User: What surface does this antibody Fv cover on its target, the antitoxin Xre/MbcA/ParS-like toxin-binding domain-containing protein?

Target: MGITPTIGTVHAETSRMDFREIVRRLNASLGAAMVSALAGAKDPKASYRWQKENGTIPSDASQARILLAHRAWMMVSDVDGEQVARQWFLGANPWLDEISPVEAIHQDRFKAVIDAAEAMSSGGYNG

Starting design: VH: QVQLVQSGAEVKKPGSSVKVSCKASGGNFESHFMHWVRQAPGQGLEWIGRILALFDIINYNQKFKGRATITADKSTSTAYMELSSLRSEDTAVYYCARMDSSKYSGFAYWGQGTLVTVSS VL: QIQLTQSPSSLSASVGDRVTITCSASSSVDAMYWYQQKPGKAPKAWIYYTSNLESGVPSRFSGSGSGTDYTLTISSLQPEDFATYYCQQRYLTYRTFGGGTKVEIK

In silico complex, binder last:
């Protein structure tokens, strides 16, 4: 009988996912313009370059925002599907003082974004 | 204004372990990578690793993998670096450092350093 | 892992001299960072993303380069520029420092 994953074990496994793969998946799900914006890049194509092995290297701040965005995406899309998750990222959110998750991530409101994603995935209010 | 305050100097025997702390103030501790860098006397700077406390994402310099353990306590805004199986060449000043979150600057914030001396 | 080779390891120069420090990477990087360190002090961020001066850094300092080859230049050396200068690259996750260049005043 295998060991049932704990929240900590699942967290660690997700955190070991290759960063460029995370960027690639977010770009496919949200589009490069949105991913670049939430990461704090002024160039809407920055995240497209970040997914490439020979591409530019995002800052520590951009990396942290992308890791947050990926976690929030997984939490919402696993429960409500990708189209709902995409709209969730753009819409005003009462858990975020009526700003969007994209804007909240850009503003480094990490804890608030996690709380909002948890509320959404647990069946709380959205938007 | 980010401030990083480290624990005091330590004298250790070979084969033992040391755990250096770095308390952050003036910023969102858990959402910023904290780095550890050391400098042996008369030598250059050597990167040890980094941690993002919110998700417990840790990256190590391969040289230290297996001997260095980087952790964080979000409730006290404190990062830790533990180095085991100490040798005399581990004698160094150990620094915590952090980048400015608002731009592509380098390590803008440094702790004052913690001297660890390994001697028989 | 990318190795950084700084050259020279030390130099002596007179006030007013133009000083150039080089940093070569073992493979291409997208930017270089520079630090100034004085004895007994933590390093100070000096130049970020190859050519941008940190706040408070005098305009006699400049940085340039691309690919594997980067430089820090002091156009007219001053007594307060006596220090060791380190280059630093960033990979995605890890960081590597050069061995340092000690600048001494003749």
């Amino acid at each position: 009988m295998g060991i049932t994953p704990t929240i900590g074990t699942v967290h660690a496994e997700t955190s070991r996912m290759d960063f460029r793969e995370i960027v690639r998946r977010l770009n496919a799900s949200l589009g490069a313009a949105m991913v670049s914006a939430l990461a704090g890049a002024k160039d809407p194509k920055a995240s497209y370059r970040w997914q490439k092995e020979n591409g530019t290297i995002p800052s520590d701040a951009s990396q942290a925002r992308i890791l947050l965005a990926h976690r929030a995406w997984m939490m919402v899309s696993d429960v409500d599907g990708e189209q709902v998750a995409r709209q969730w990222f753009l819409g005003a959110n009462p858990w975020l003082d009526e700003i969007s998750p994209v804007e909240a991530i850009h503003q480094d409101r990490f804890k608030a974004v996690i709380d909002a994603a948890e509320a959404m995935s647990s069946g709380g209010y959205n938007g | 204004q980010v401030q990083l305050v480290q624990s005091g100097a330590e004298v250790k025997k070979p084969g033992s372990s040391v755990k250096v702390s770095c308390k952050a103030s003036g910023g969102n501790f858990e959402s910023h990578f904290m780095h550890w860098v050391r400098q042996a006397p008369g030598q250059g700077l050597e990167w040890i690793g980094r941690i993002l406390a919110l998700f417990d994402i840790i990256n190590y310099n391969q040289k230290f993998k297996g001997r260095a353990t980087i952790t964080a306590d979000k409730s006290t805004s404190t990062a830790y670096m533990e180095l085991s199986s100490l040798r005399s060449e581990d004698t160094a000043v150990y620094y915590c450092a952090r980048m400015d979150s608002s731009k592509y600057s380098g390590f803008a914030y440094w702790g004052q350093g913690t001297l660890v001396t390994v001697s028989s | 892992q990318i190795q950084l080779t700084q050259s020279p390891s030390s130099l002596s120069a007179s006030v007013g001299d133009r000083v150039t420090i080089t940093c070569s990477a073992s493979s291409s990087v997208d930017a270089m960072y520079w630090y100034q360190q004085k004895p007994g002090k933590a390093p100070k961020a000096w130049i970020y993303y190859t050519s941008n001066l940190e706040s408070g850094v005098p305009s006699r300092f400049s940085g340039s380069g691309s690919g594997t080859d980067y430089t820090l230049t002091i156009s007219s050396l001053q007594p307060e520029d006596f220090a060791t200068y380190y280059c630093q690259q960033r990979y995605l996750t890890y960081r590597t420092f050069g061995g340092g260049t000690k600048v001494e005043i003749k």

Model: It covers a largely hydrophobic helical face, including Ala64, Leu67, Leu68, Phe110 and Ile114, along with polar Asp60 and Gln63 and the loop bearing Ile57 and Pro58. Target residues have no prefix, H: and L: mark the heavy and light chains, and numbering is sequential along each chain. All structures and outcomes here are computed, with nothing measured in a lab.

User: H:Met99 rests against Asp60. Does H:Met99→Glu make a better or a worse binder?

Model: A better one, as predicted, so this design becomes the parent. The glutamate still lies against Asp60 and adds a hydrogen bond to its backbone, while L:Arg90 loses one to the Pro58 backbone. Neighbouring acids normally repel, but H:Arg50 and L:Arg95 both pair with Asp60 and may offset that cost.

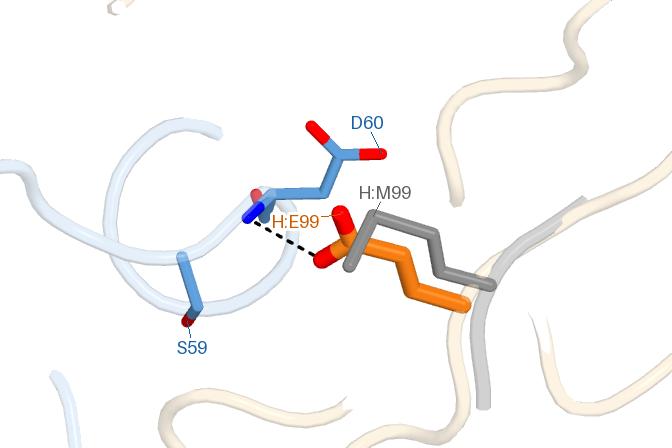
H:Met99→Glu beside Ser59 and Asp60, with the old side chain gray, the new one orange and target residues blue. In every panel, a dashed line is a polar contact in that particular model; some don't hold up in repeat predictions, and the text doesn't count them.

User: H:Leu52 contacts Ala64. Does H:Leu52→Tyr give better affinity than the parent has?

Model: No, far poorer predicted affinity. Tyrosine hydrogen-bonds to the Ala64 backbone and touches Ala64, Leu67 and Phe110, but H:Phe55 loses contact with Leu67. The larger ring probably crowds its neighbour.

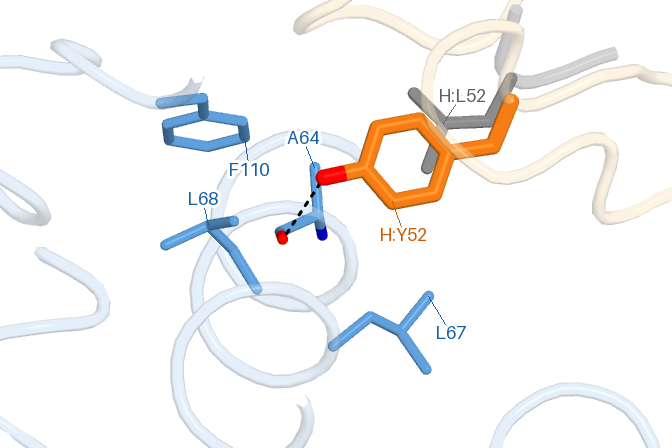
H:Leu52→Tyr with Ala64, Leu67, Leu68 and Phe110.

User: H:Glu30 only grazes Lys111. Is H:Glu30→Gln better, worse or equivalent?

Model: Worse in the prediction. Glutamine grazes Lys111 too, so the contacts show no cause, though losing a longer-range attraction to the lysine is plausible.

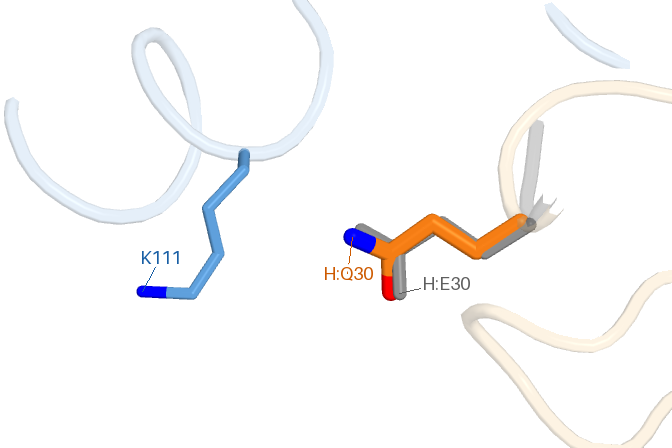
H:Glu30→Gln near Lys111.

User: L:Leu92 nestles against Phe19, Pro58 and Gln63, and its backbone hydrogen-bonds to Gln63. Does L:Leu92→Met help or hurt binding?

Model: Neither; predicted binding stays comparable, and the parent keeps leucine. Methionine retains those contacts and also reaches Arg20, apparently filling the same hydrophobic space about as well.

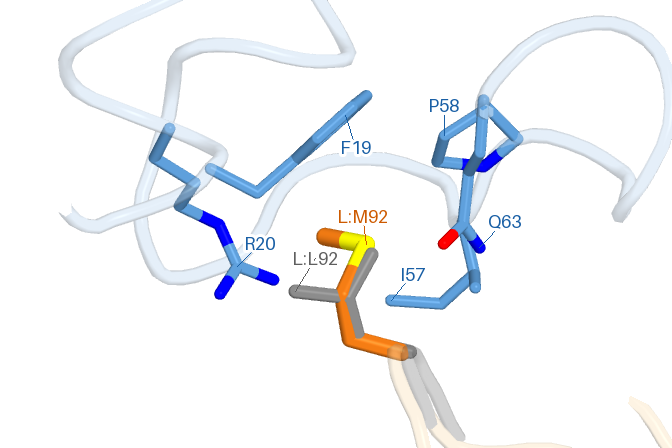
L:Leu92→Met among Phe19, Arg20, Ile57, Pro58 and Gln63.

User: L:Arg95 forms a salt bridge with Asp60. Does L:Arg95→Lys improve on the parent's affinity?

Model: No, expected affinity is far poorer. No reliable bound arrangement emerges, so the new contacts are unknown. Since lysine keeps the charge, arginine's reach and forked hydrogen-bonding group probably matter.

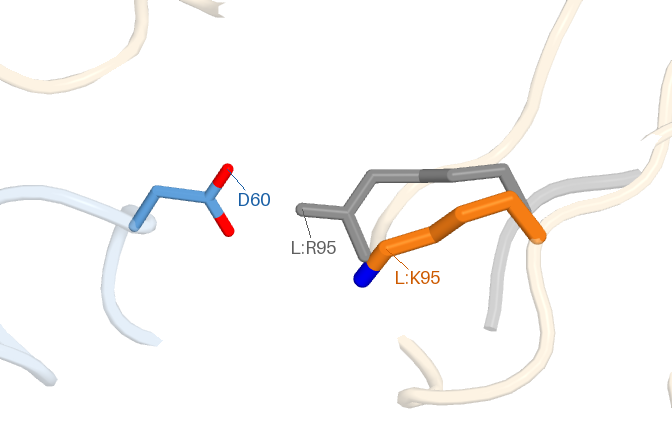
L:Arg95→Lys near Asp60, with the variant overlaid on the parent's pose.

User: H:Asn28 brushes Asp108. How does H:Asn28→Ser rate: better, worse or equivalent?

Model: Equivalent as modelled, and it is not carried forward. Serine makes no lasting target contact, while L:Arg90 regains its hydrogen bond to the Pro58 backbone. This peripheral position seems to contribute little.

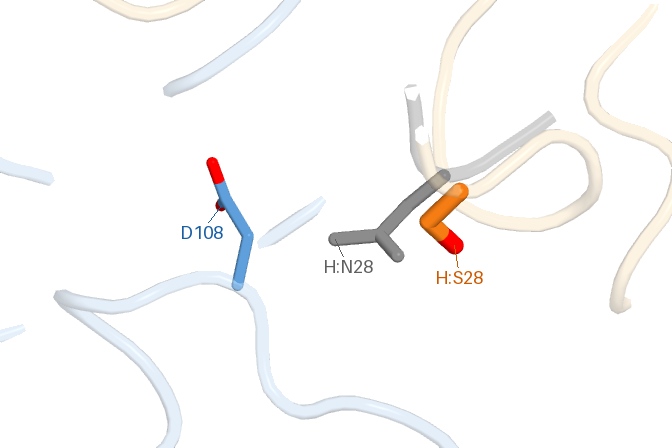
H:Asn28→Ser near Asp108.

User: Returning to the leucine against Phe19, Pro58 and Gln63, does L:Leu92→Ser make a better or a worse binder?

Model: A far worse one by prediction, with no dependable placement on the target. Serine is probably too small and polar to cover the patch that leucine and methionine both fill.

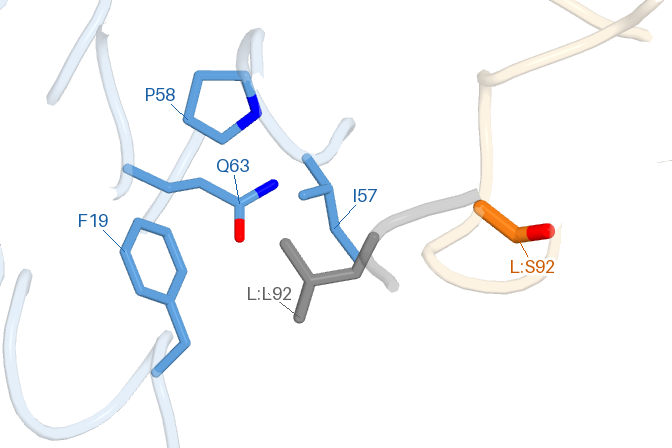
L:Leu92→Ser with Phe19, Ile57, Pro58 and Gln63.

User: H:Ser101 lightly touches Ala61, Arg65 and Asp108. Does H:Ser101→Trp raise affinity above the parent's?

Model: No, computed affinity falls sharply. The complex is too uncertain to read contacts from, but the bulky indole may simply lack room.

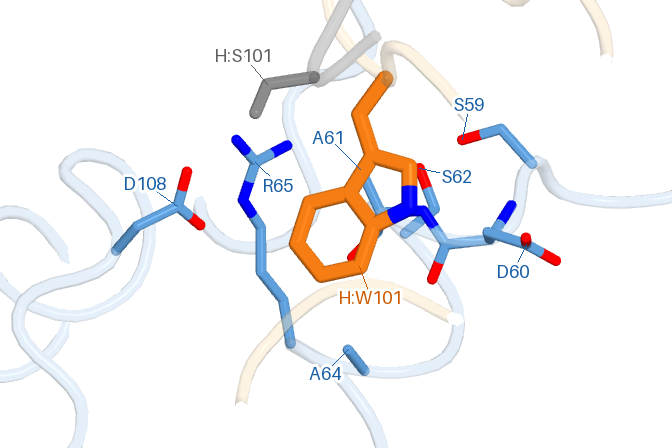
H:Ser101→Trp overlaid on the parent's pose, with target residues including Ala61, Arg65 and Asp108.

User: H:Arg50 makes a salt bridge with Asp60 and a hydrogen bond to Gln63. Is H:Arg50→Ser better, worse or equivalent?

Model: Equivalent in predicted binding, so arginine stays. Serine has no stable target contact. Meanwhile L:Asp30 settles against Ile57, L:Arg90 bonds to the Pro58 backbone and L:Leu92 leaves Pro58. This light-chain adjustment may compensate for the missing arginine.

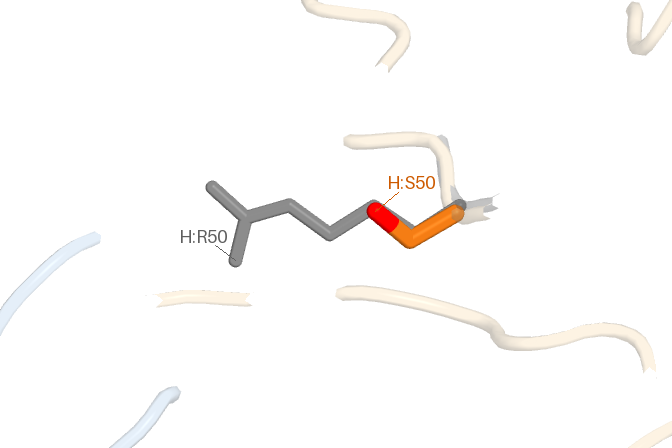
H:Arg50→Ser with the parent overlaid on the new pose and no target residue near enough to draw.

User: L:Arg90 skims Ile57, Pro58, Ser59 and Asp60. Does L:Arg90→Asp strengthen or weaken binding?

Model: It is predicted to weaken binding greatly, leaving no trustworthy pose. Even where direct contact is light, reversing the charge could repel Asp60 and the nearby H:Glu99.

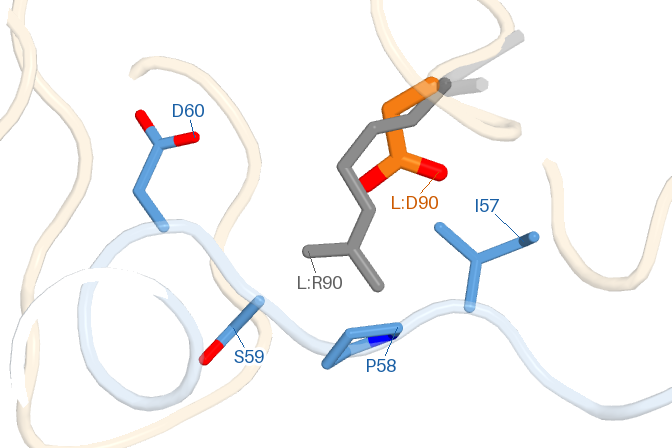
L:Arg90→Asp overlaid on the parent's pose beside Ile57, Pro58, Ser59 and Asp60.

User: H:Glu99 lies against Asp60 and bonds to its backbone. Does H:Glu99→Lys give better affinity than the parent has?

Model: No, far poorer modelled affinity, and the binding geometry is unresolved. Although lysine complements Asp60 in charge, its side chain cannot accept a backbone hydrogen bond, and the binder arginines already there may repel it.

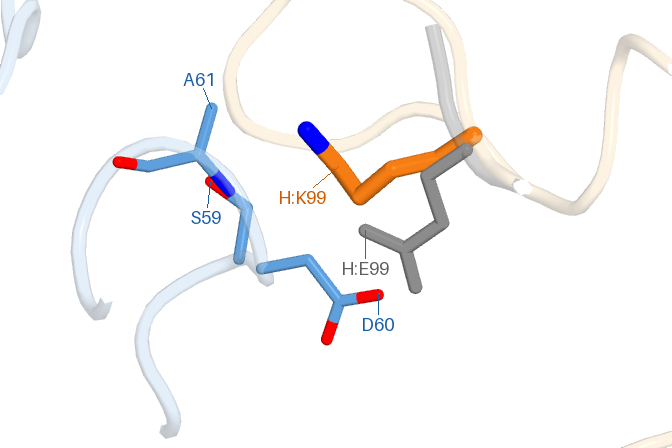
H:Glu99→Lys overlaid on the parent's pose beside Ser59, Asp60 and Ala61.

User: H:Lys103 leans on Ala41. Is H:Lys103→Glu better, worse or equivalent?

Model: Better by prediction, and this design is the new parent. Glutamate keeps the Ala41 contact, and H:Ser101 gains a hydrogen bond to Asp108. An acid may suit the neighbourhood of Lys42 or help the binder loop settle, though no salt bridge to that lysine appears.

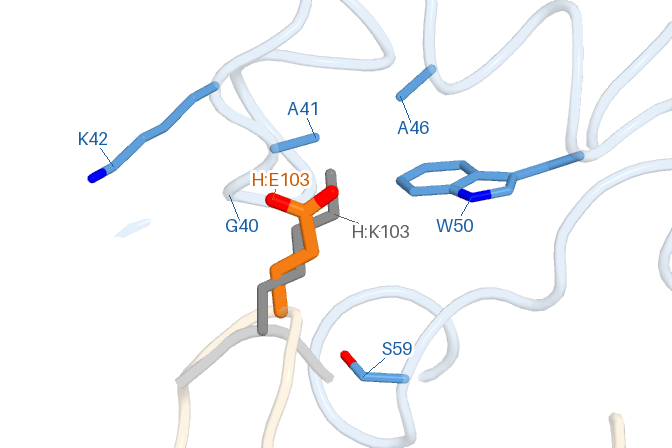
H:Lys103→Glu with target residues including Gly40, Ala41 and Lys42.

User: L:Leu92 still contacts Phe19, Pro58 and Gln63. Does L:Leu92→Thr turn this parent into a better or a worse binder?

Model: A far worse one, as computed. Threonine merely grazes Ile57, L:Tyr91 shifts from Ile57 to Thr56, and L:Asp30 loses its bond to the Ile57 backbone. Like serine, this short polar residue seems unable to anchor the light chain.

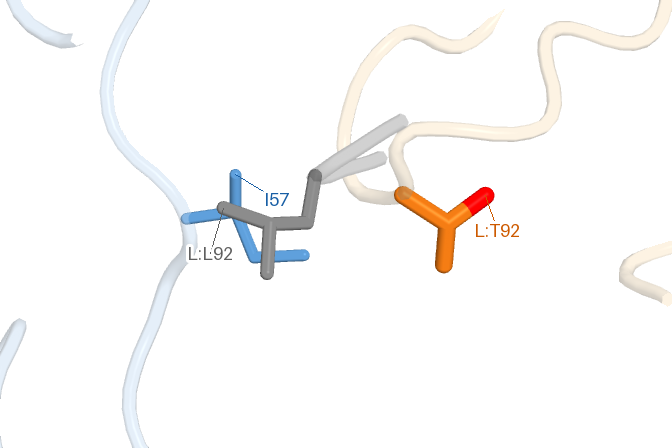
L:Leu92→Thr near Ile57, with the parent overlaid on the new pose.

User: H:Arg50 still engages Asp60 and Gln63. With H:Glu103 now present, does H:Arg50→Ser improve affinity?

Model: No, predicted affinity is poorer. Serine again holds no steady contact, and H:Phe55 loses Ile114. The light-chain gains seen earlier do not recur, which may explain why the same replacement is neutral in one parent and costly in another.

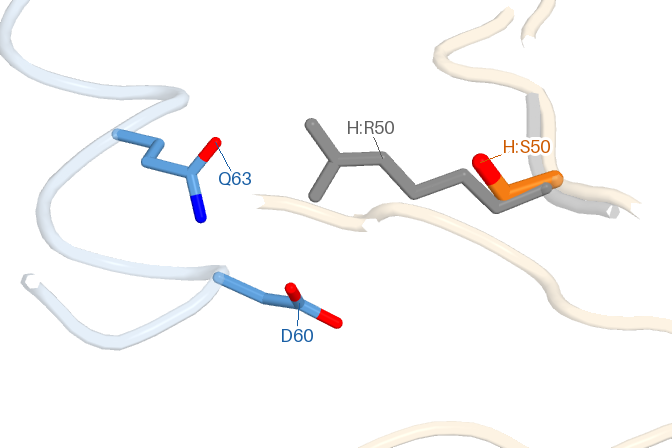
H:Arg50→Ser with Asp60 and Gln63.

User: Which design is best overall?

Model: The one carrying H:Met99→Glu and H:Lys103→Glu. It is predicted to bind far better than the start, with a confidently modelled interface.

Final design: VH: QVQLVQSGAEVKKPGSSVKVSCKASGGNFESHFMHWVRQAPGQGLEWIGRILALFDIINYNQKFKGRATITADKSTSTAYMELSSLRSEDTAVYYCAREDSSEYSGFAYWGQGTLVTVSS VL: QIQLTQSPSSLSASVGDRVTITCSASSSVDAMYWYQQKPGKAPKAWIYYTSNLESGVPSRFSGSGSGTDYTLTISSLQPEDFATYYCQQRYLTYRTFGGGTKVEIK

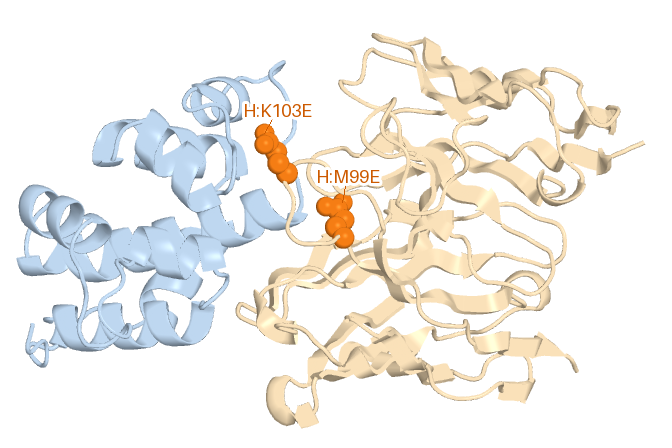
The final complex, with the target pale blue, the binder pale orange and the side chains from H:Met99→Glu and H:Lys103→Glu as orange spheres.

User: What does this target want from a binder?

Model: The predictions favor a polar network around Asp60: salt bridges from L:Arg95 and H:Arg50, hydrogen bonds from H:His35 and H:Glu99, and L:Arg90 nearby. Lysine is no substitute for L:Arg95, while the need for H:Arg50 depends on the parent. Glutamate is also preferred to lysine at H:103 and to glutamine at H:30.

They also favor hydrophobic side chains that fit: leucine or methionine at L:92 against Phe19 and Pro58, and leucine at H:52 against Ala64. H:Phe33, H:Leu54 and H:Phe55 cover more of the helical face, though, like H:His35, they are not varied here.

The predictions argue against short polar residues at L:92, bulky rings at H:52 or H:101, aspartate at L:90 and lysine at H:99. Around Asp60, they favor choosing a charge to suit the whole neighbourhood, including the binder's own residues.